# Designing a minibinder against Type IV secretion protein Rhs

Target (Type IV secretion protein Rhs, possibly a single domain): MRRVTALTLAIALLAGGVAAQTTREFDAQGRMTGRSDGTGDVRHFDAGGRLIGRSQTTGNTTRHFDSAGRAMGYSETHGAVTRHYDAAGRLTGSTDWHGNTARLRDAQGRSIGRIERHGDTWRRYDAQGRLVARGTGPAPNR

Starting binder: ESEEQRRYKALAARALTRLTGKRVTISDLKTMADEELSDTTTMYVFRYDLPSGRYYEVTIIPYYD

Modelled complex:
Amino acid sequence: MRRVTALTLAIALLAGGVAAQTTREFDAQGRMTGRSDGTGDVRHFDAGGRLIGRSQTTGNTTRHFDSAGRAMGYSETHGAVTRHYDAAGRLTGSTDWHGNTARLRDAQGRSIGRIERHGDTWRRYDAQGRLVARGTGPAPNR
Amino acid sequence: ESEEQRRYKALAARALTRLTGKRVTISDLKTMADEELSDTTTMYVFRYDLPSGRYYEVTIIPYYD
Repeated sequence: MRRVTALTLAIALLAGGVAAQTTREFDAQGRMTGRSDGTGDVRHFDAGGRLIGRSQTTGNTTRHFDSAGRAMGYSETHGAVTRHYDAAGRLTGSTDWHGNTARLRDAQGRSIGRIERHGDTWRRYDAQGRLVARGTGPAPNR
Repeated sequence: ESEEQRRYKALAARALTRLTGKRVTISDLKTMADEELSDTTTMYVFRYDLPSGRYYEVTIIPYYD
């Protein structure tokens, strides 16, 4: 018989999104760490519902902004590979999808983790294979 | 729907009843996730839709020894 030694319970009040285009992220302990709403023009919120950033996609390019609207960087997608850049245009990493698995790499091409998706859920693992996050909705691209 | 999931669904309904002041039952909730995170943890997510189109999302993660 398994005994429960701890329990996390979290409740969030959320707005209905456009066509279920809401991503919810949780840490390994199940505490919500963030939410993202939208398609093509995505708003990112922390666990308390505070806006922390925004991402806008035009064609193959996604531009990332902080809550004040300052440019933070951008991502460019070509085929299955998305390359991520800081605001100065320096490569910071990449995401390479093969089916339901994405490999995450730093600027030097070293693996820093992966994302696995299954239907409407997903899991993120670090380079050692440890679960570091999971969520519901569309999988993140980094 | 496992017995464990039903227990946590009931807990979610009770928490929402306390929070909202209106009776919320397990029949009012949708299960959005029932996912093993590790050998010692499982994540349950339940959704309670409101007439306004907004919704509550309740996340429950028991940890086992």

All structures and binding effects here are model predictions, not experimental findings.

## Round 1

What happens when the binder's Thr59 goes to Glu and Pro62 to Val?

The pair ranks about level with the starting binder, which remains the working design. Both sit on the binder's third strand, which pairs with the target's backbone. Glu59 adds a salt bridge to target Arg24, while Val62 keeps proline's contact with target Val4 but loses Leu7, so gain and loss may cancel.

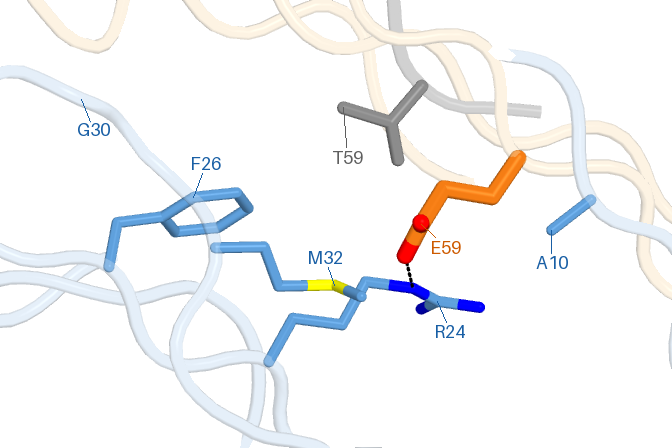
Thr59 to Glu near target Ala10 and Arg24, with the old side chain gray, the new one orange and target residues blue. Dashes in these pictures mark polar contacts in a single prediction; a bond that most other predictions lack is treated as absent in the text.

## Round 2

How does the binder fare with Thr59 to Ile and Tyr63 to His?

Predicted binding hardly changes, and neither substitution is kept. Both preserve the strand's backbone hydrogen bonds, which need no particular side chain. Ile59 reaches target Met32, but packing on target Leu9 and Ile11 thins elsewhere.

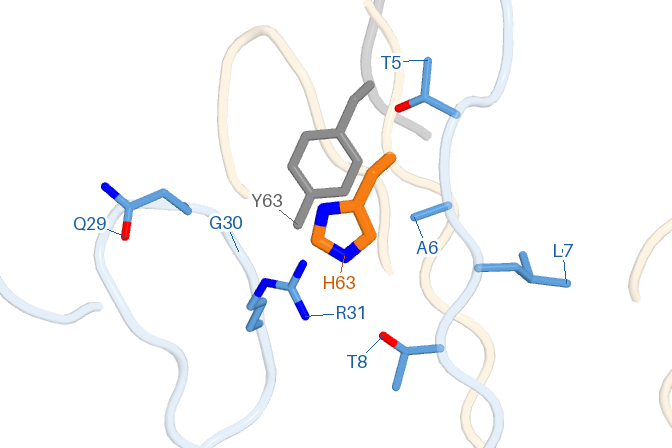
Tyr63 to His beside target Thr5, Ala6 and Gln29.

## Round 3

What follows from Glu36 to Gln, on the binder's first strand, with Ile60 to Val, on its third?

The variant performs about the same in silico and is set aside. Glu36 only grazed target Arg134, so Gln has little to lose. The shorter Val60 holds target Leu7 but slips off Leu9, apparently at little cost here.

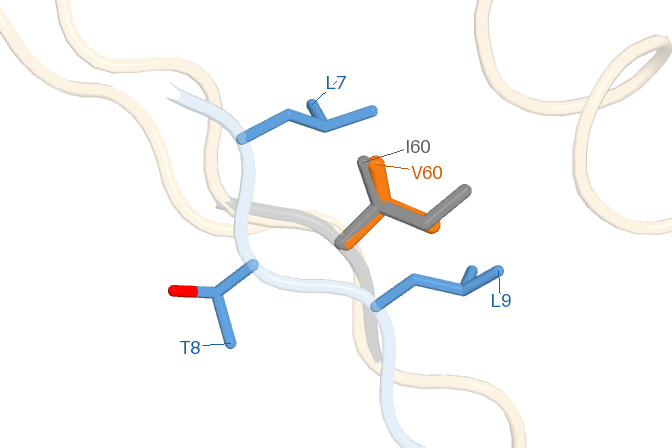
Ile60 to Val near target Leu7 and Leu9, with the old binder overlaid on the new pose.

## Round 4

What do Glu35 to Leu and Leu37 to Val do to the binder's first strand?

Expected affinity stays much the same, as does the working design. Leu35 exchanges salt bridges with target Arg123 and Arg134 for packing on Thr121 and Thr136. Val37 stays against target Arg134, hydrogen-bonds to it through the backbone and adds Phe26. These contacts may compensate for the missing charge.

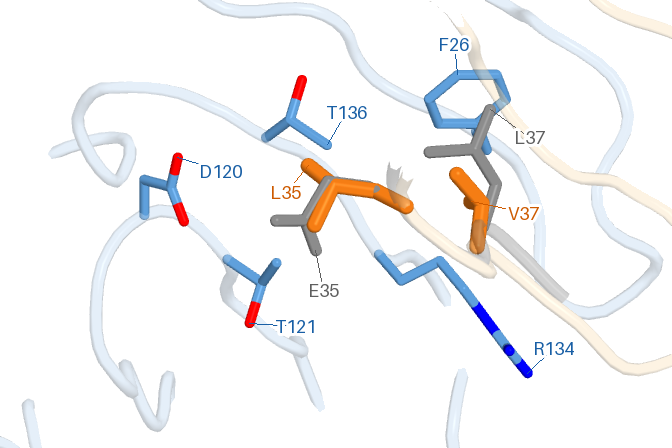
Glu35 to Leu and Leu37 to Val near target Phe26, Thr121 and Arg134, with the old binder overlaid on the new pose.

## Round 5

How does the binder respond to Leu11 to Arg, Ala33 to Ile and Ile61 to Thr?

The modelled interface improves greatly, and this becomes the working design. On the helix, Arg11 lies against target Leu7 as well as Leu9, plausibly using its long hydrocarbon stem. Ile33 reaches target Arg134 and Thr136, where alanine made no lasting contact, and Thr61 keeps the backbone pairing with target Thr8. Binder Lys30 and Met32 also engage target Asp120. Firmer contact along the first strand may explain the gain, but no single substitution can be credited.

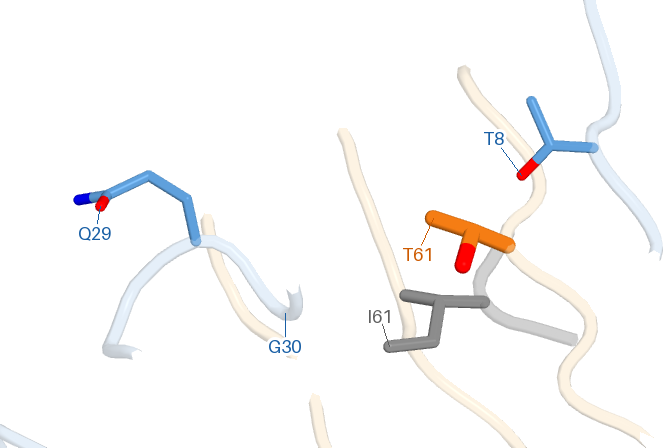
Ile61 to Thr beside target Thr8, Gln29 and Gly30.

## Round 6

Where do Arg11 to Met, Ile60 to Val and Tyr64 to Glu leave the binder?

It ranks worse, so all three are dropped. Met11 and Val60 still touch target Leu7 and Leu9. Near the binder's tail, Glu64 replaces tyrosine's hydrogen bond to target Arg2 with a salt bridge. Binder Pro62 loses target Leu7, but the contacts offer no clear explanation.

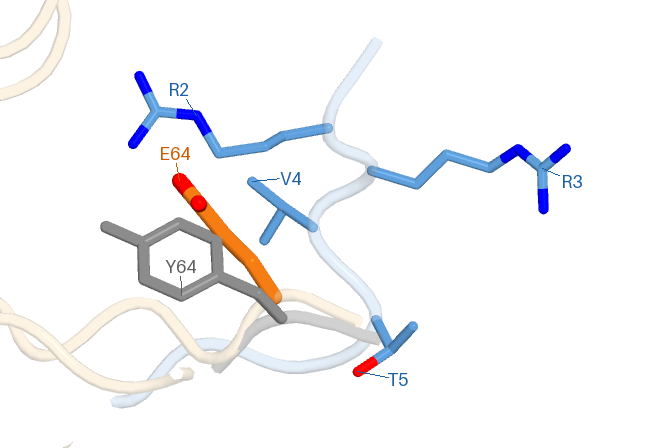
Tyr64 to Glu beside target Arg2, Arg3 and Val4.

## Round 7

What comes of pairing Lys30 to Arg with Pro62 to Val in the binder?

The pair is predicted to improve binding and joins the working design. Arg30 retains the first strand's salt bridge to target Asp120. Val62 again loses target Leu7 and keeps Val4, while binder Thr61 gains a hydrogen bond to target Gly30's backbone. Valine generally suits strands better than proline, though its round 1 pairing brought no gain.

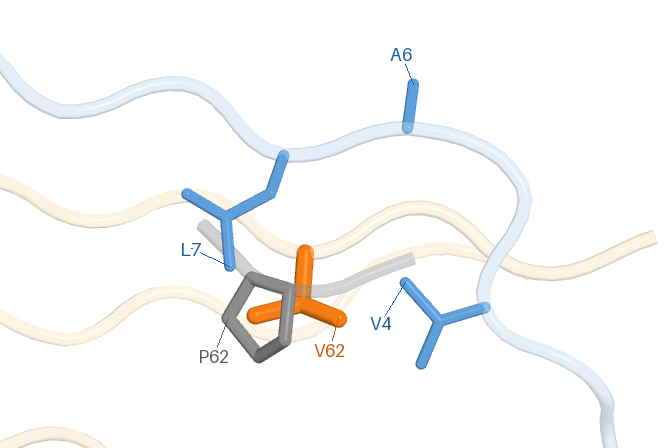
Pro62 to Val near target Val4 and Leu7.

## Round 8

What is the effect of Leu37 to Val and Tyr56 to Trp in the binder?

This variant underperforms in silico and is discarded. On the third strand, Trp56 adds target Ala12 to tyrosine's partners, Ile11 and Leu13. The shorter Val37 keeps target Gln29 but loses Ala28, and binder Thr61 and Tyr63 lose hydrogen bonds to the same loop. A looser hold there may be responsible.

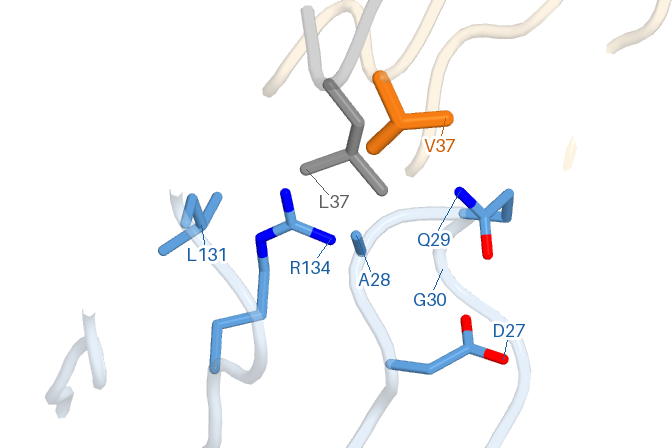
Leu37 to Val near target Ala28 and Gln29.

## Round 9

How does the binder do with Arg30 to Tyr and Thr61 to Phe?

The modelled interface deteriorates sharply, and the working design stands. Uncharged Tyr30 cannot form the salt bridge to target Asp120. Phe61 meets target Phe26 but lacks the hydroxyl for a hydrogen bond to Gly30. Binder Ile33 and Glu35 also lose packing on target Arg134. Either lost polar contact could matter.

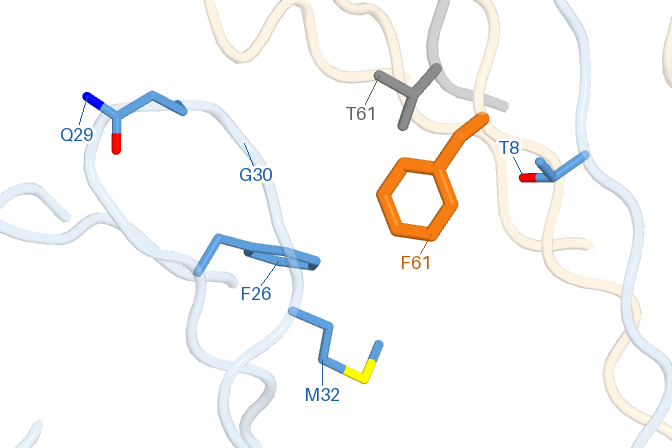
Thr61 to Phe near target Thr8, Phe26 and Gly30.

## Round 10

What do Arg47 to Lys and Asp49 to Asn do on the binder's second strand?

They are expected to enhance affinity, and both are carried forward. Neither original residue had a stable target contact. Lys47 now forms a salt bridge with target Asp120. Asn49 still makes no steady contact, but removing a negative charge may ease the approach to that acidic residue.

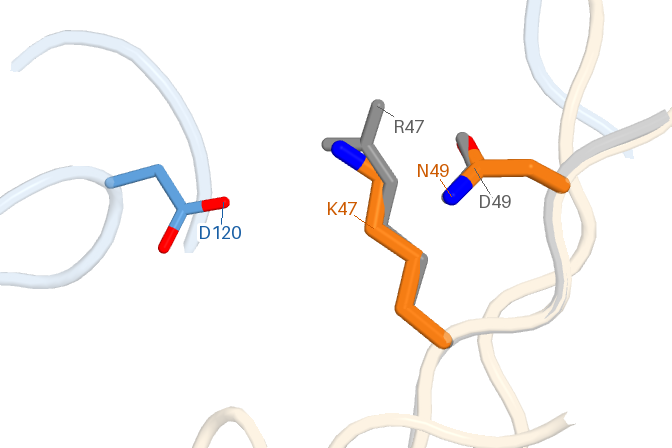
Arg47 to Lys and Asp49 to Asn, with target Asp120.

## Round 11

What if the binder takes Lys47 to Arg, Gly53 to Ser and Tyr64 to Asp?

Together they are predicted to impair binding, so none stays. Arg47 also bridges to target Asp120, but binder Arg30 stops doing so. Ser53 preserves the backbone pairing with target Gly16. Asp64 gains a salt bridge to target Arg2 while giving up packing on Arg3 and Val4. As in round 6, an acid may be a poor substitute for the broad ring.

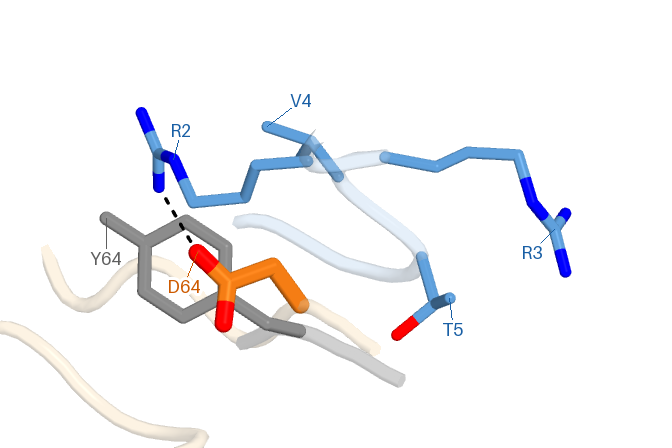
Tyr64 to Asp near target Arg2, Arg3 and Val4.

## Round 12

How do Glu57 to Asp and Ile60 to Tyr affect the binder's third strand?

The result ranks far worse and is dropped. Asp57, a carbon shorter, keeps the salt bridge to target Arg24 but loses the packing and hydrogen bond with Thr136. Tyr60 still touches target Leu7 and Leu9, yet the binder's helix loses contacts with Leu9 and Ile11, perhaps crowded by the ring.

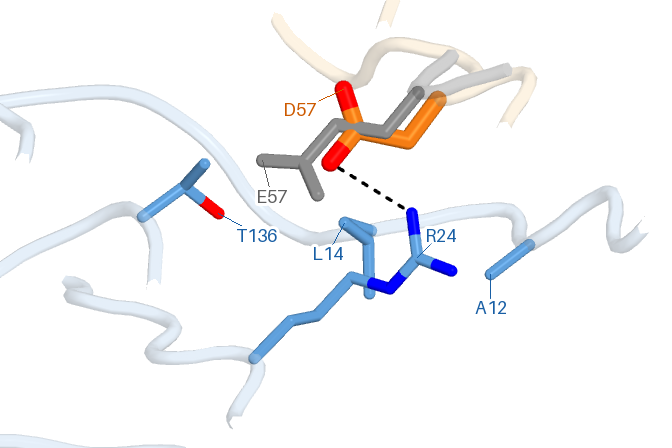
Glu57 to Asp near target Arg24 and Thr136.

## Round 13

What happens with Tyr8 to Trp, on the binder's helix, and Leu37 to Gln?

Expected affinity falls steeply, leaving the working design in place. Trp8 rests on target Leu7 as tyrosine did. Polar Gln37 keeps target Ala28 and adds Gln29 and Gly30, but leaves hydrophobic Leu131. Binder Asp39 and Thr41 lose their contacts with target Arg2 and Gln29. Position 37 may prefer a nonpolar side chain, though Trp8 could share the blame.

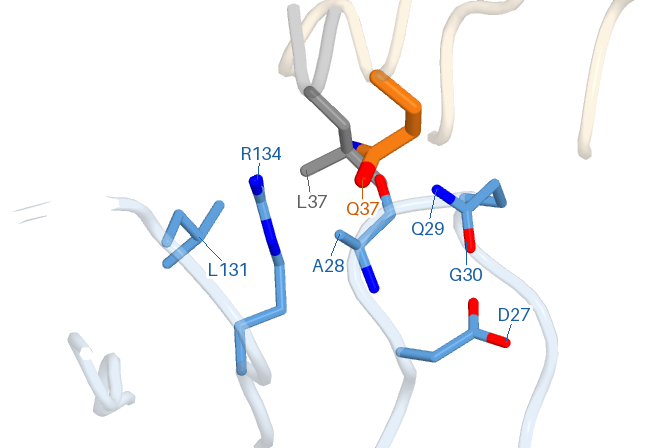
Leu37 to Gln near target Ala28, Gln29 and Leu131.

## Round 14

What results from Tyr8 to Asp alongside Val62 to Tyr in the binder?

The two designs rank about equally, and the working design is retained. Asp8 loses target Leu7, while Tyr62 picks it up and keeps Val4. One ring may be standing in for the other over this leucine.

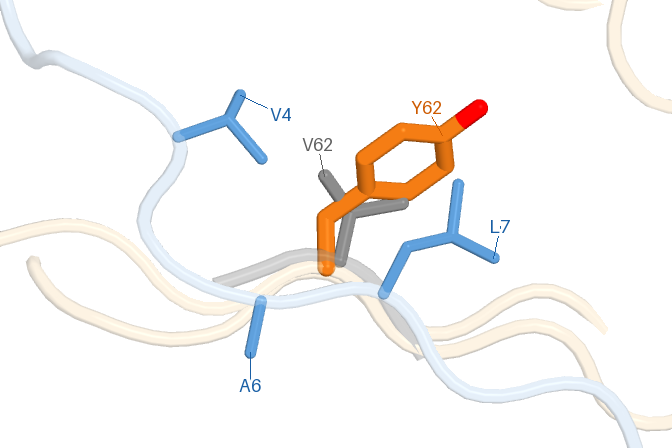
Val62 to Tyr near target Val4 and Leu7.

## Round 15

How does the binder fare with Thr41 to Ile and Glu57 to Asp?

It underperforms badly in silico, and neither is adopted. On the second strand, Ile41 touches target Gln29 just as threonine did. Asp57 again holds target Arg24 but falls short of Thr136, and the first strand sheds contacts with target Thr121, Arg134 and Ala28. The repetition casts suspicion on the shorter acid.

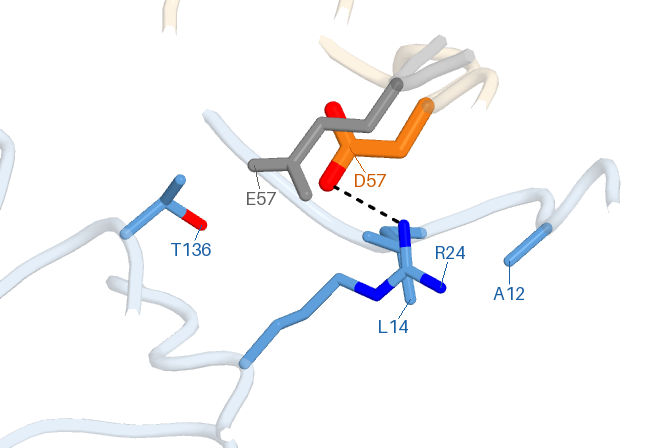
Glu57 to Asp beside target Leu14, Arg24 and Thr136.

## Round 16

What do Thr59 to Ile and Tyr63 to Phe bring to the binder?

They are predicted to impair binding severely and are left behind. Both keep their backbone pairing, and Ile59 adds target Phe26. Phe63 lacks the hydroxyl for tyrosine's hydrogen bond to target Gln29's backbone. That bond was absent from the starting design, which may explain why Ile59 with His63 was tolerated in round 2.

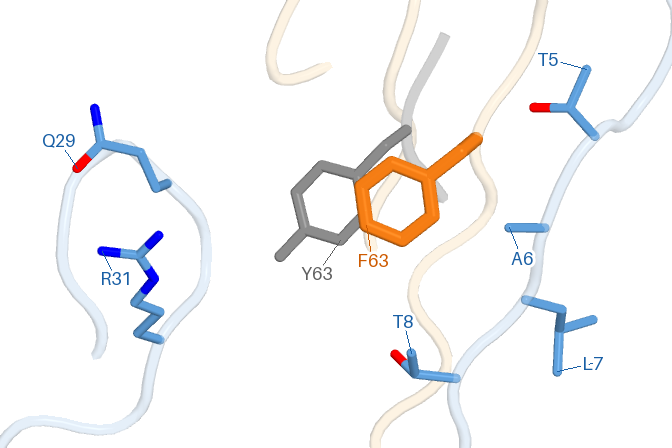
Tyr63 to Phe near target Thr5, Ala6 and Gln29.

## Round 17

What follows when the binder carries Arg11 to Ile, Ile60 to Val and Asp65 to Gln?

The modelled interface deteriorates, so the working design is unchanged. Ile11 only brushes target Leu7 and Leu9, whereas arginine rested on Leu9. Val60 keeps both leucines. At the binder's end, neutral Gln65 retains the backbone pairing with target Arg3 but forfeits the salt bridge. Either loss could contribute.

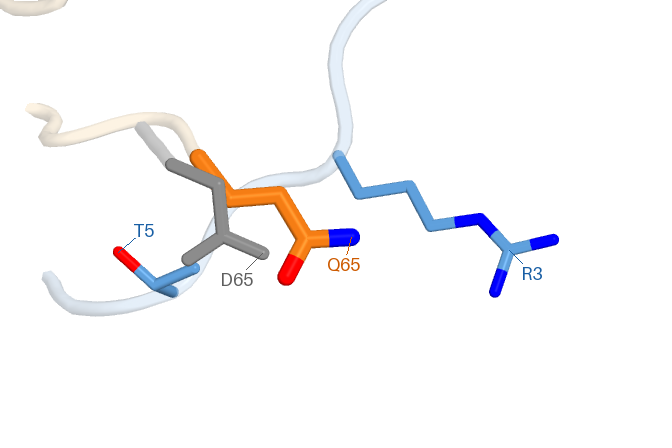
Asp65 to Gln beside target Arg3 and Thr5.

## Round 18

How does Arg11 to Tyr combine with Glu57 to Asp in the binder?

The combination is expected to reduce affinity greatly and is not kept. Tyr11 adds target Leu7 to Leu9, but Asp57 once more loses Thr136, and binder Tyr63 loses its hydrogen bond to target Gln29. Asp57 is never tested alone, yet every variant containing it ranks far worse.

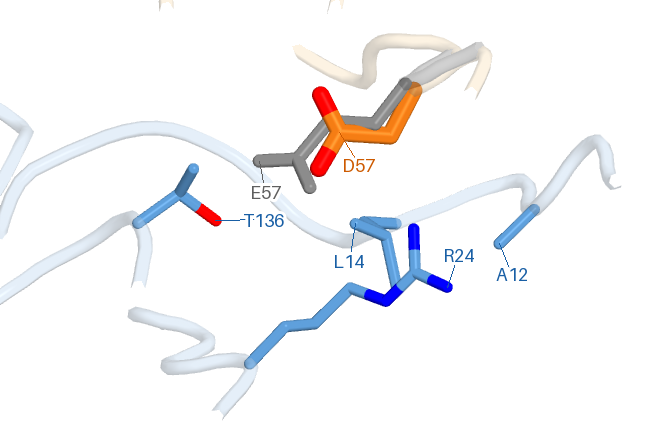
Glu57 to Asp near target Ala12, Arg24 and Thr136.

## What this target wants

The best design comes from round 10, carries the substitutions of rounds 5, 7 and 10, and ranks far better than the start, with a confidently predicted interface.

Final binder: ESEEQRRYKARAARALTRLTGKRVTISDLRTMIDEELSDTTTMYVFKYNLPSGRYYEVTITVYYD

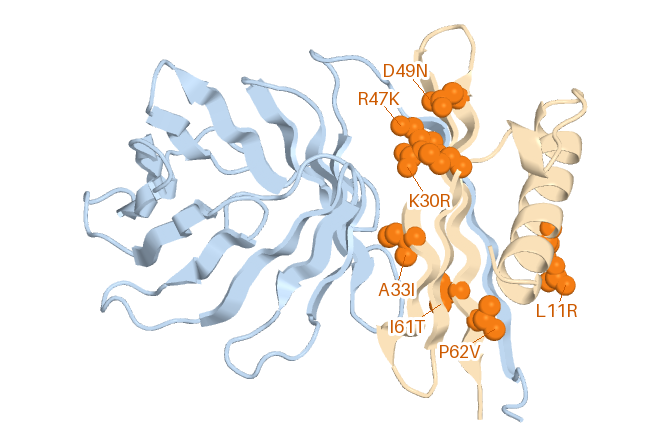
The final complex, with the target pale blue, the binder pale orange and side chains that differ from the start as orange spheres.

The predictions favor a binder whose residues 53 to 65 pair, backbone to backbone, with the target's stretch from Arg3 to Gly16. Binder Tyr56, Val58 and Ile60, together with the helix, supply nonpolar cover for target Leu7, Leu9, Ile11 and Leu13.

Around that core, they favor reach and well-placed polar groups. Binder Glu57 spans target Arg24 and Thr136, Arg30 and Lys47 meet target Asp120, and Asp65 pairs with target Arg3. Binder Tyr63 hydrogen-bonds to the target's Gln29 loop, while Ile33 and Leu37 pack near target Arg134 and Leu131. Arg11, Thr61 and Val62 also arrive with predicted gains.

Substitutions always come in groups, so the cautions are inferences. The clearest is to avoid Asp at binder position 57. The predictions also discourage bulky rings at 30, 60 and 61, Gln at 37, Phe at 63 and an acid in place of Tyr64.